We start with a minibinder of 63 residues, built from two helices, for which the prediction finds no settled position on the target. That target is a putative REP-associated tyrosine transposase from Haemophilus influenzae.

Here is the target: MSNYRRDFTKGGLYFFTIVLQDRTKSYLTDYINEFRSAYKQTCEHYPFETVAICILPDHIHLLMQLPENDDNYAIRIAYLKTQFTRQLPKECRQFNKNRQKYRESGIWQRRFWEHLIRDDKDLANHLDYIYYNPVKHGYVEVVKDWPYSSFHRDVKAEIYPEDWGGNPDLKIKGDI

And here is the starting design: MTIGERHLAYLQRRYRRALRAFVEAVASGEASEDEVRQRLVELIFAAEDLEEWEEALERQRRQ

Every structure and outcome that follows is a computed view of the interface, with no experiment behind it. Each round makes a few replacements in the working design, meaning the best one so far.

## Round 1: Two charged side chains

F45E with E48R is expected to leave the complex about as strong as before. On the binder's second helix, an aromatic ring becomes an acid and a nearby acid becomes a base. Neither version docks reliably, so we have no contacts to interpret, and we keep the starting design.

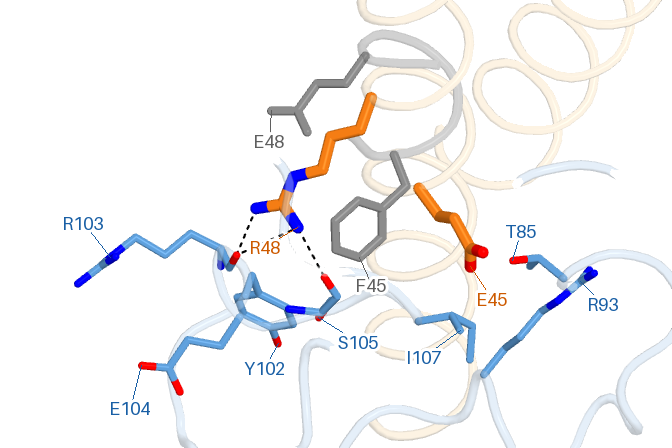
E48R and F45E, with old side chains in gray, new ones in orange, and target Thr85, Arg93, Tyr102, Arg103, Glu104, Ser105 and Ile107 in blue. Only one of the repeated predictions is pictured each time, with dashes for its possible hydrogen bonds; the text follows the consensus of the predictions, so the two can differ.

## Round 2: Both ends of helix 2

The variant with R37M and Q60S is a weaker predicted binder than the working design. It gives up a positive charge early in helix 2 and shortens a polar side chain near the end. Its placement stays uncertain, as does the cause of the loss.

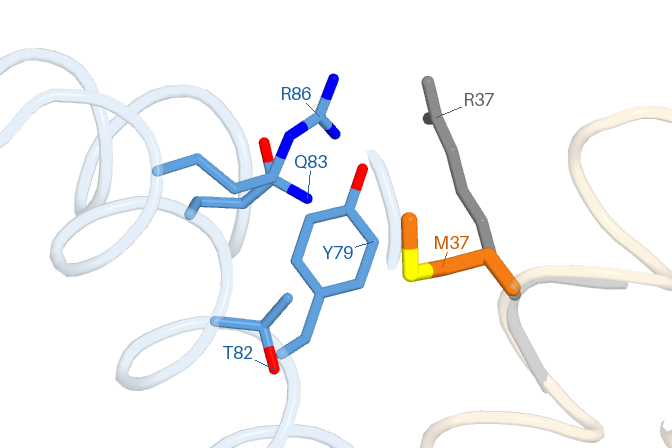
R37M, with the old binder laid onto the new pose, beside target Tyr79, Thr82, Gln83 and Arg86.

## Round 3: Redistributing polarity

I3Q, L40Q and D49Y may, by prediction, make the binder less potent at binding. One hydrophobic residue on each helix turns polar, and an acid on helix 2 turns aromatic. There is still no trustworthy interface to explain the result, and we drop all three.

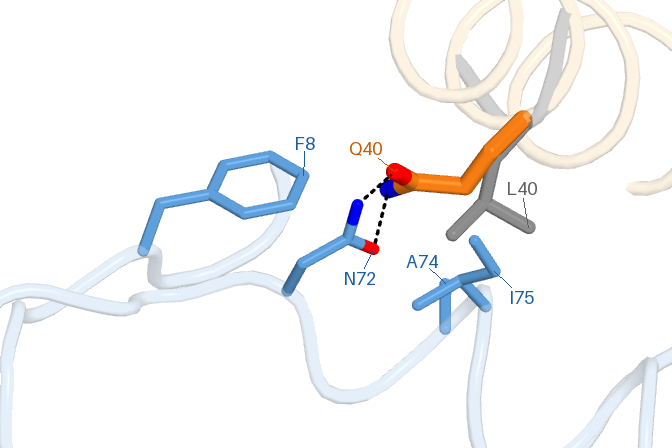
L40Q, with the old binder superimposed on the new pose, beside target Phe8, Asn72, Ala74 and Ile75.

## Round 4: Both helices and the tail

With L11H, E52L and Q63N, the modelled interaction suffers. Helix 1 loses a leucine, helix 2 gains one in place of an acid, and the tail's amide shortens. Without a dependable pose, we cannot say which matters.

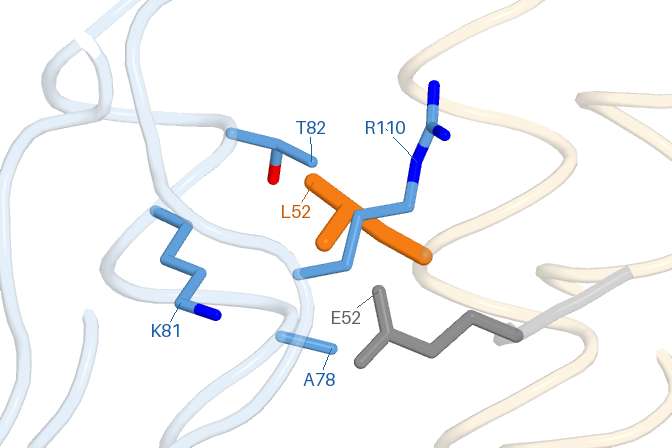
E52L, shown with target Ala78, Lys81, Thr82 and Arg110.

## Round 5: A longer acid and a hydroxyl

D34E with I44T is expected to weaken the complex. Both lie on helix 2, where the first lengthens an acid and the second puts a smaller, polar side chain in place of a hydrophobic one. Docking remains unresolved, and the starting design stays.

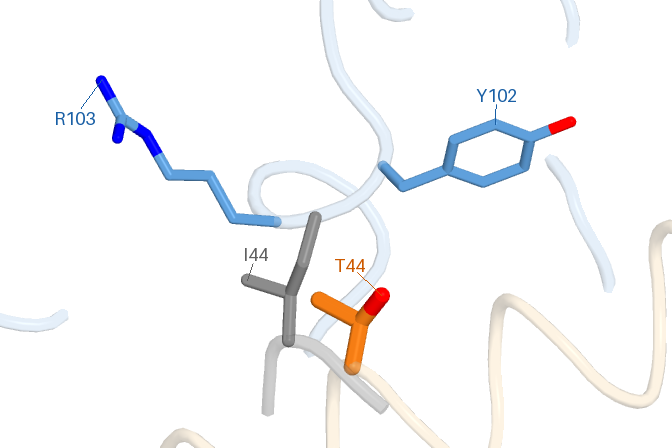
I44T, shown with target Tyr102 and Arg103.

## Round 6: Neighbours in helix 2

The variant with I44L and F45D is a stronger predicted binder, and it becomes the working design. We now have a pose to read. Binder Leu44 grazes target Tyr102, while binder Asp45 lightly meets target Ser105, Gly106 and Arg110.

An acid plausibly suits that arginine's surroundings better than phenylalanine does, and leucine generally favors a helix more than isoleucine. Glutamate at 45 brings no gain in round 1, but there it comes with a new positive charge at 48. We cannot divide the credit.

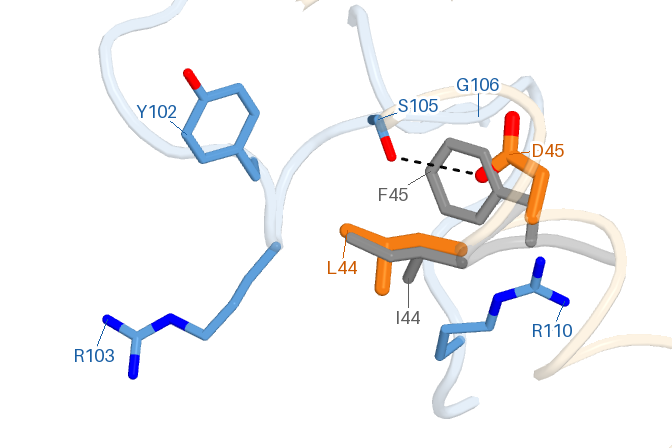
F45D and I44L, with target Tyr102, Arg103, Ser105, Gly106 and Arg110.

## Round 7: An aspartate and two alanines

G4D, L40A and V41A are predicted to render the binder far more potent at binding, and we carry all three forward. On helix 1, Gly4 only brushes target Tyr46, whereas Asp4 hydrogen-bonds to it and rests against it. Binder Ile3 now meets that tyrosine too.

On helix 2, Ala40 keeps the leucine's contact with target Tyr102. Val41 lies against target Phe95 and Ser105, while Ala41 just skims those two and Tyr102. Helix 1 may gain an anchor while the smaller side chains let helix 2 settle against the target loop, though neither effect is tested alone.

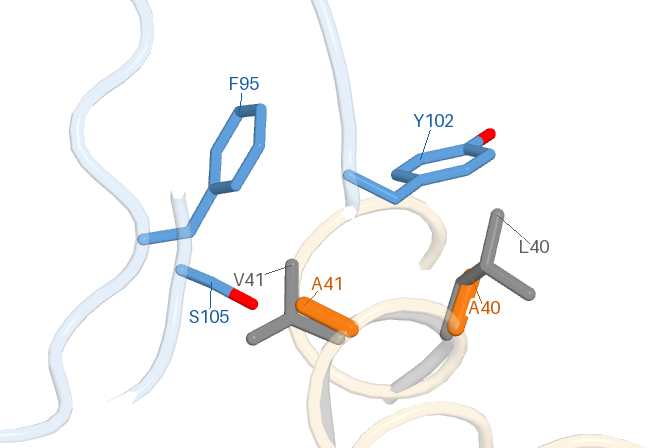
V41A and L40A, with target Phe95, Tyr102 and Ser105.

## Round 8: Three polar exchanges

With D34E, E48Q and Q63T, the computed interaction is essentially unaffected. Glu34 loses the aspartate's salt bridge to target Lys97, and Thr63 loses the tail's hydrogen bonds to target Asp70 and Asp71. Gln48 trades a salt bridge with target Arg110 for hydrogen bonds to Arg110 and Tyr102, and binder Arg37 gains one to target Gln100. These changes may cancel, and the working design stands.

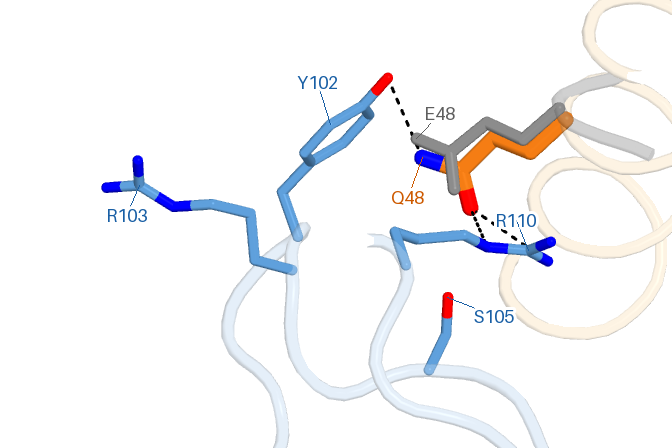
E48Q, with target Tyr102, Arg103, Ser105 and Arg110.

## Round 9: Near the C-terminus

R59T with Q63N is expected to leave the strength of the complex about the same. Thr59 still touches target Asn72 but lacks the arginine's contact with Phe8 and salt bridge to Asp71. Asn63 hydrogen-bonds to target Asp71 and lets go of Asp70. This end of the binder seems tolerant, but we adopt neither replacement.

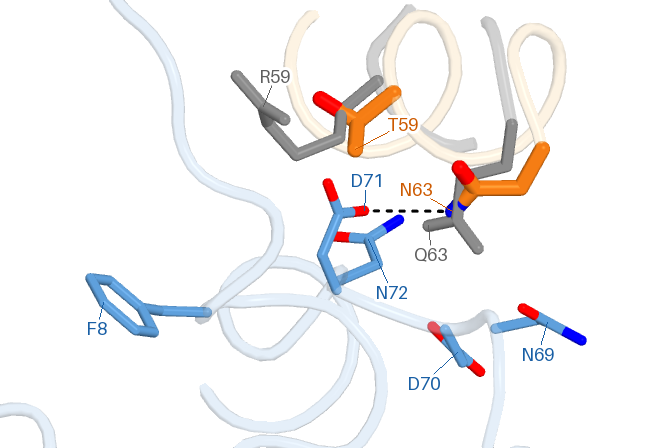
Q63N and R59T, with target Phe8, Asn69, Asp70, Asp71 and Asn72.

## Round 10: An acid on each helix

The variant with Y10D and D49E is predicted to bind more weakly than the working design. Binder Tyr10 leans on target Arg86, and Asp10 makes a salt bridge there instead, but binder Arg14 also comes close to that positive charge. Meanwhile, Glu49 loses the aspartate's bridge to target Arg110 and only grazes Thr82 and Thr85. The repulsion and the lost bridge may outweigh the new pairing.

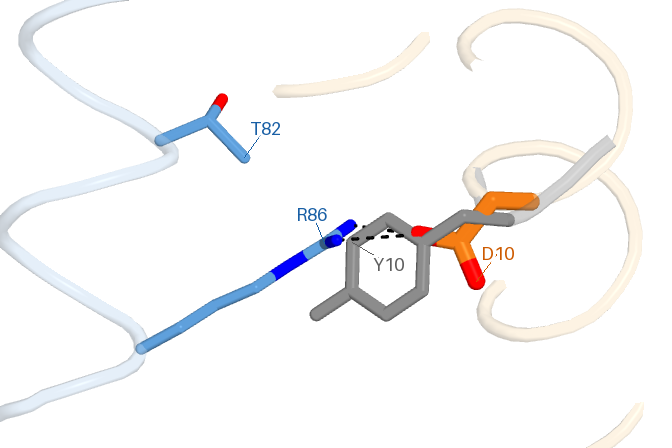
Y10D, with target Thr82 and Arg86.

## Round 11: One smaller, one larger

I3V and Q60Y leave the binder about equally potent in predicted binding, and we keep neither. Val3 covers the same target residues as isoleucine: His45, Tyr46 and Tyr79. Tyr60 gives up the glutamine's hydrogen bond to target Asn72 and lies against Tyr46, Asn72 and Ile75. Elsewhere, binder His7 gains a hydrogen bond to target Gln83 while binder Asp34 loses its salt bridge, so the exchange looks roughly even.

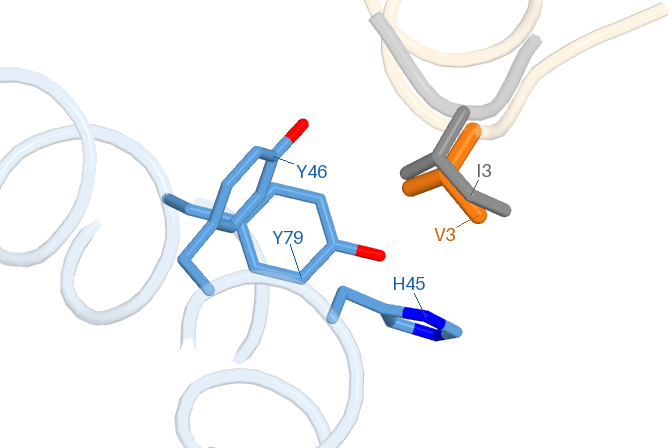
I3V, with target His45, Tyr46 and Tyr79.

## Round 12: The middle of helix 2

With D45V and D49S, the predicted interaction suffers badly. In the working design, both aspartates form salt bridges with target Arg110. Val45 instead sits against target Ser105 and Gly106, and Ser49 finds no lasting partner. Binder Glu51 picks up a bridge to Arg110, but binder Ile3 slips off target Tyr46 and Tyr79. The aspartates, which we retain, probably help position the whole binder, although this round cannot separate their roles.

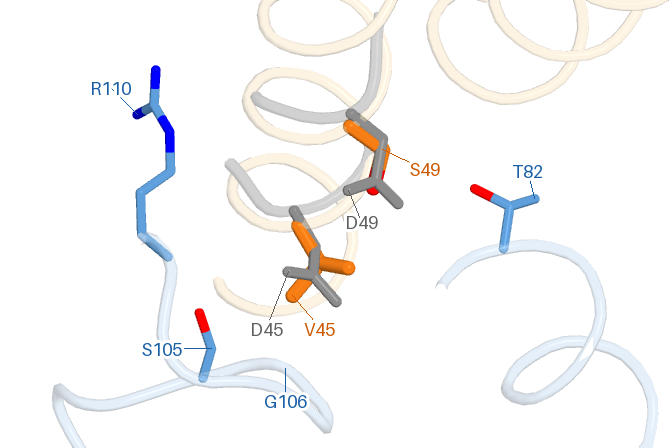
D45V and D49S, with target Thr82, Ser105, Gly106 and Arg110.

## Round 13: A ring and a charge

W53F with E55R is expected to make little difference to the complex. Binder Trp53 spans target Tyr46, Ile75, Ala78 and Tyr79, while the smaller Phe53 reaches only Ile75. Binder Leu57 now meets Ile75 as well, which may help compensate. Position 55 holds no stable contact with either charge. The working design is unchanged.

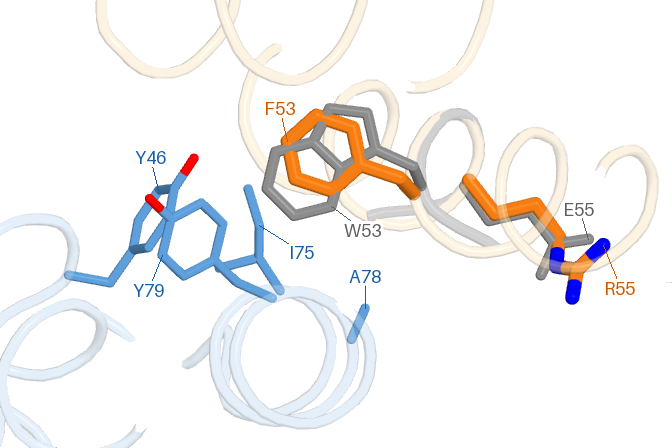
W53F and E55R, with target Tyr46, Ile75, Ala78 and Tyr79.

## Round 14: Helix 1 and the connecting loop

The variant with R6E and E30S is a slightly stronger predicted binder, and it becomes the working design. Neither position steadily engages the target, before or after. A backbone hydrogen bond appears between binder Ala41 and target Ser105, so the effect may be indirect; the contacts do not show how it arises.

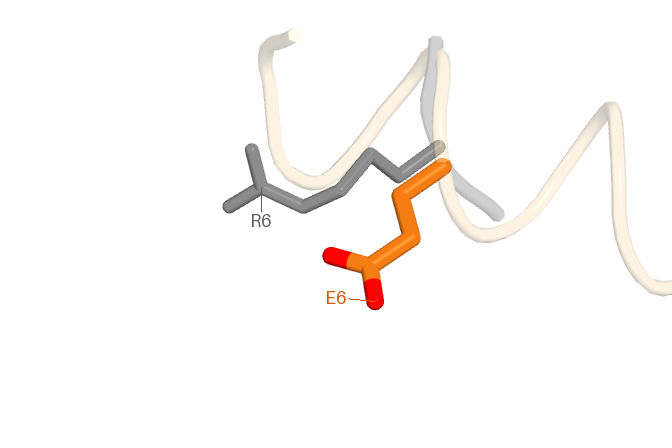
R6E, with no target residue near enough to draw.

## Round 15: Shapes along helix 2

L44I, E48D and A56L are predicted to make the binder less potent at binding. Ile44 keeps target Tyr102 but loses Arg103. The shorter Asp48 scarcely reaches target Arg110, and the glutamate's salt bridge is gone. Leu56 still meets target Ala74 and Ile75 but lacks the alanine's backbone hydrogen bond to Asn72. Binder Glu52 also loses its bridge to target Lys81, and binder Arg59 approaches the like charge of target Arg6. Any of these could contribute, and we discard the set.

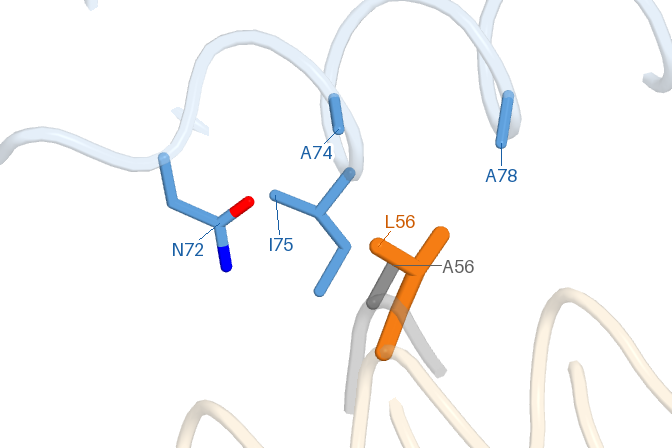
A56L, with target Asn72, Ala74, Ile75 and Ala78.

## What this target wants

The best design carries G4D, R6E, E30S, L40A, V41A, I44L and F45D. Its modelled interface is confident, and it is predicted to bind far better than the start.

Here is its sequence: MTIDEEHLAYLQRRYRRALRAFVEAVASGSASEDEVRQRAAELLDAAEDLEEWEEALERQRRQ

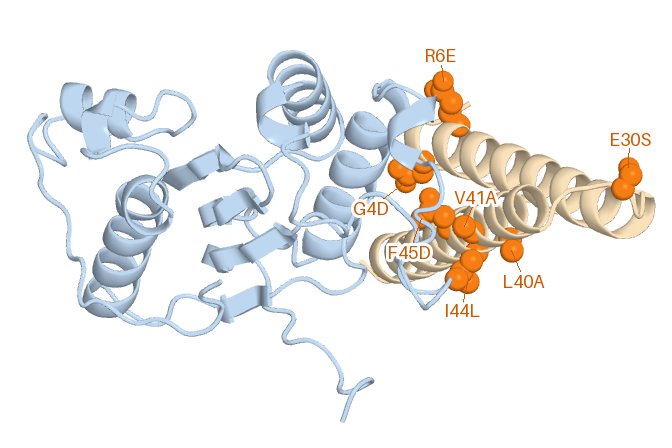
The whole final complex, with the target in pale blue, the binder in pale orange, and side chains that differ from the start as orange spheres.

The predictions favor an acidic patch on helix 2, where binder Asp45, Glu48, Asp49 and Glu52 surround target Arg110, and Glu52 also reaches Lys81. Reach seems to matter along with charge: glutamine is tolerated at 48, while sets containing aspartate at 48 or glutamate at 49 fare worse. Beside this patch, the favored design presents small alanines at 40 and 41 and leucine at 44 to the target loop around Tyr102 and Ser105.

On helix 1, the predictions favor a branched hydrophobic residue at 3 and a hydrogen-bonding aspartate at 4, both against target Tyr46, with binder Tyr10 left on target Arg86. Either tryptophan or phenylalanine serves at binder position 53, and positions 59, 60 and 63 allow some variety.

Because the replacements all come in groups, these preferences are inferences. With that caution, the predictions argue against removing the acids at 45 and 49 together, against reshaping 44, 48 and 56 at the cost of their existing contacts, and against bringing binder arginines close to the target's own.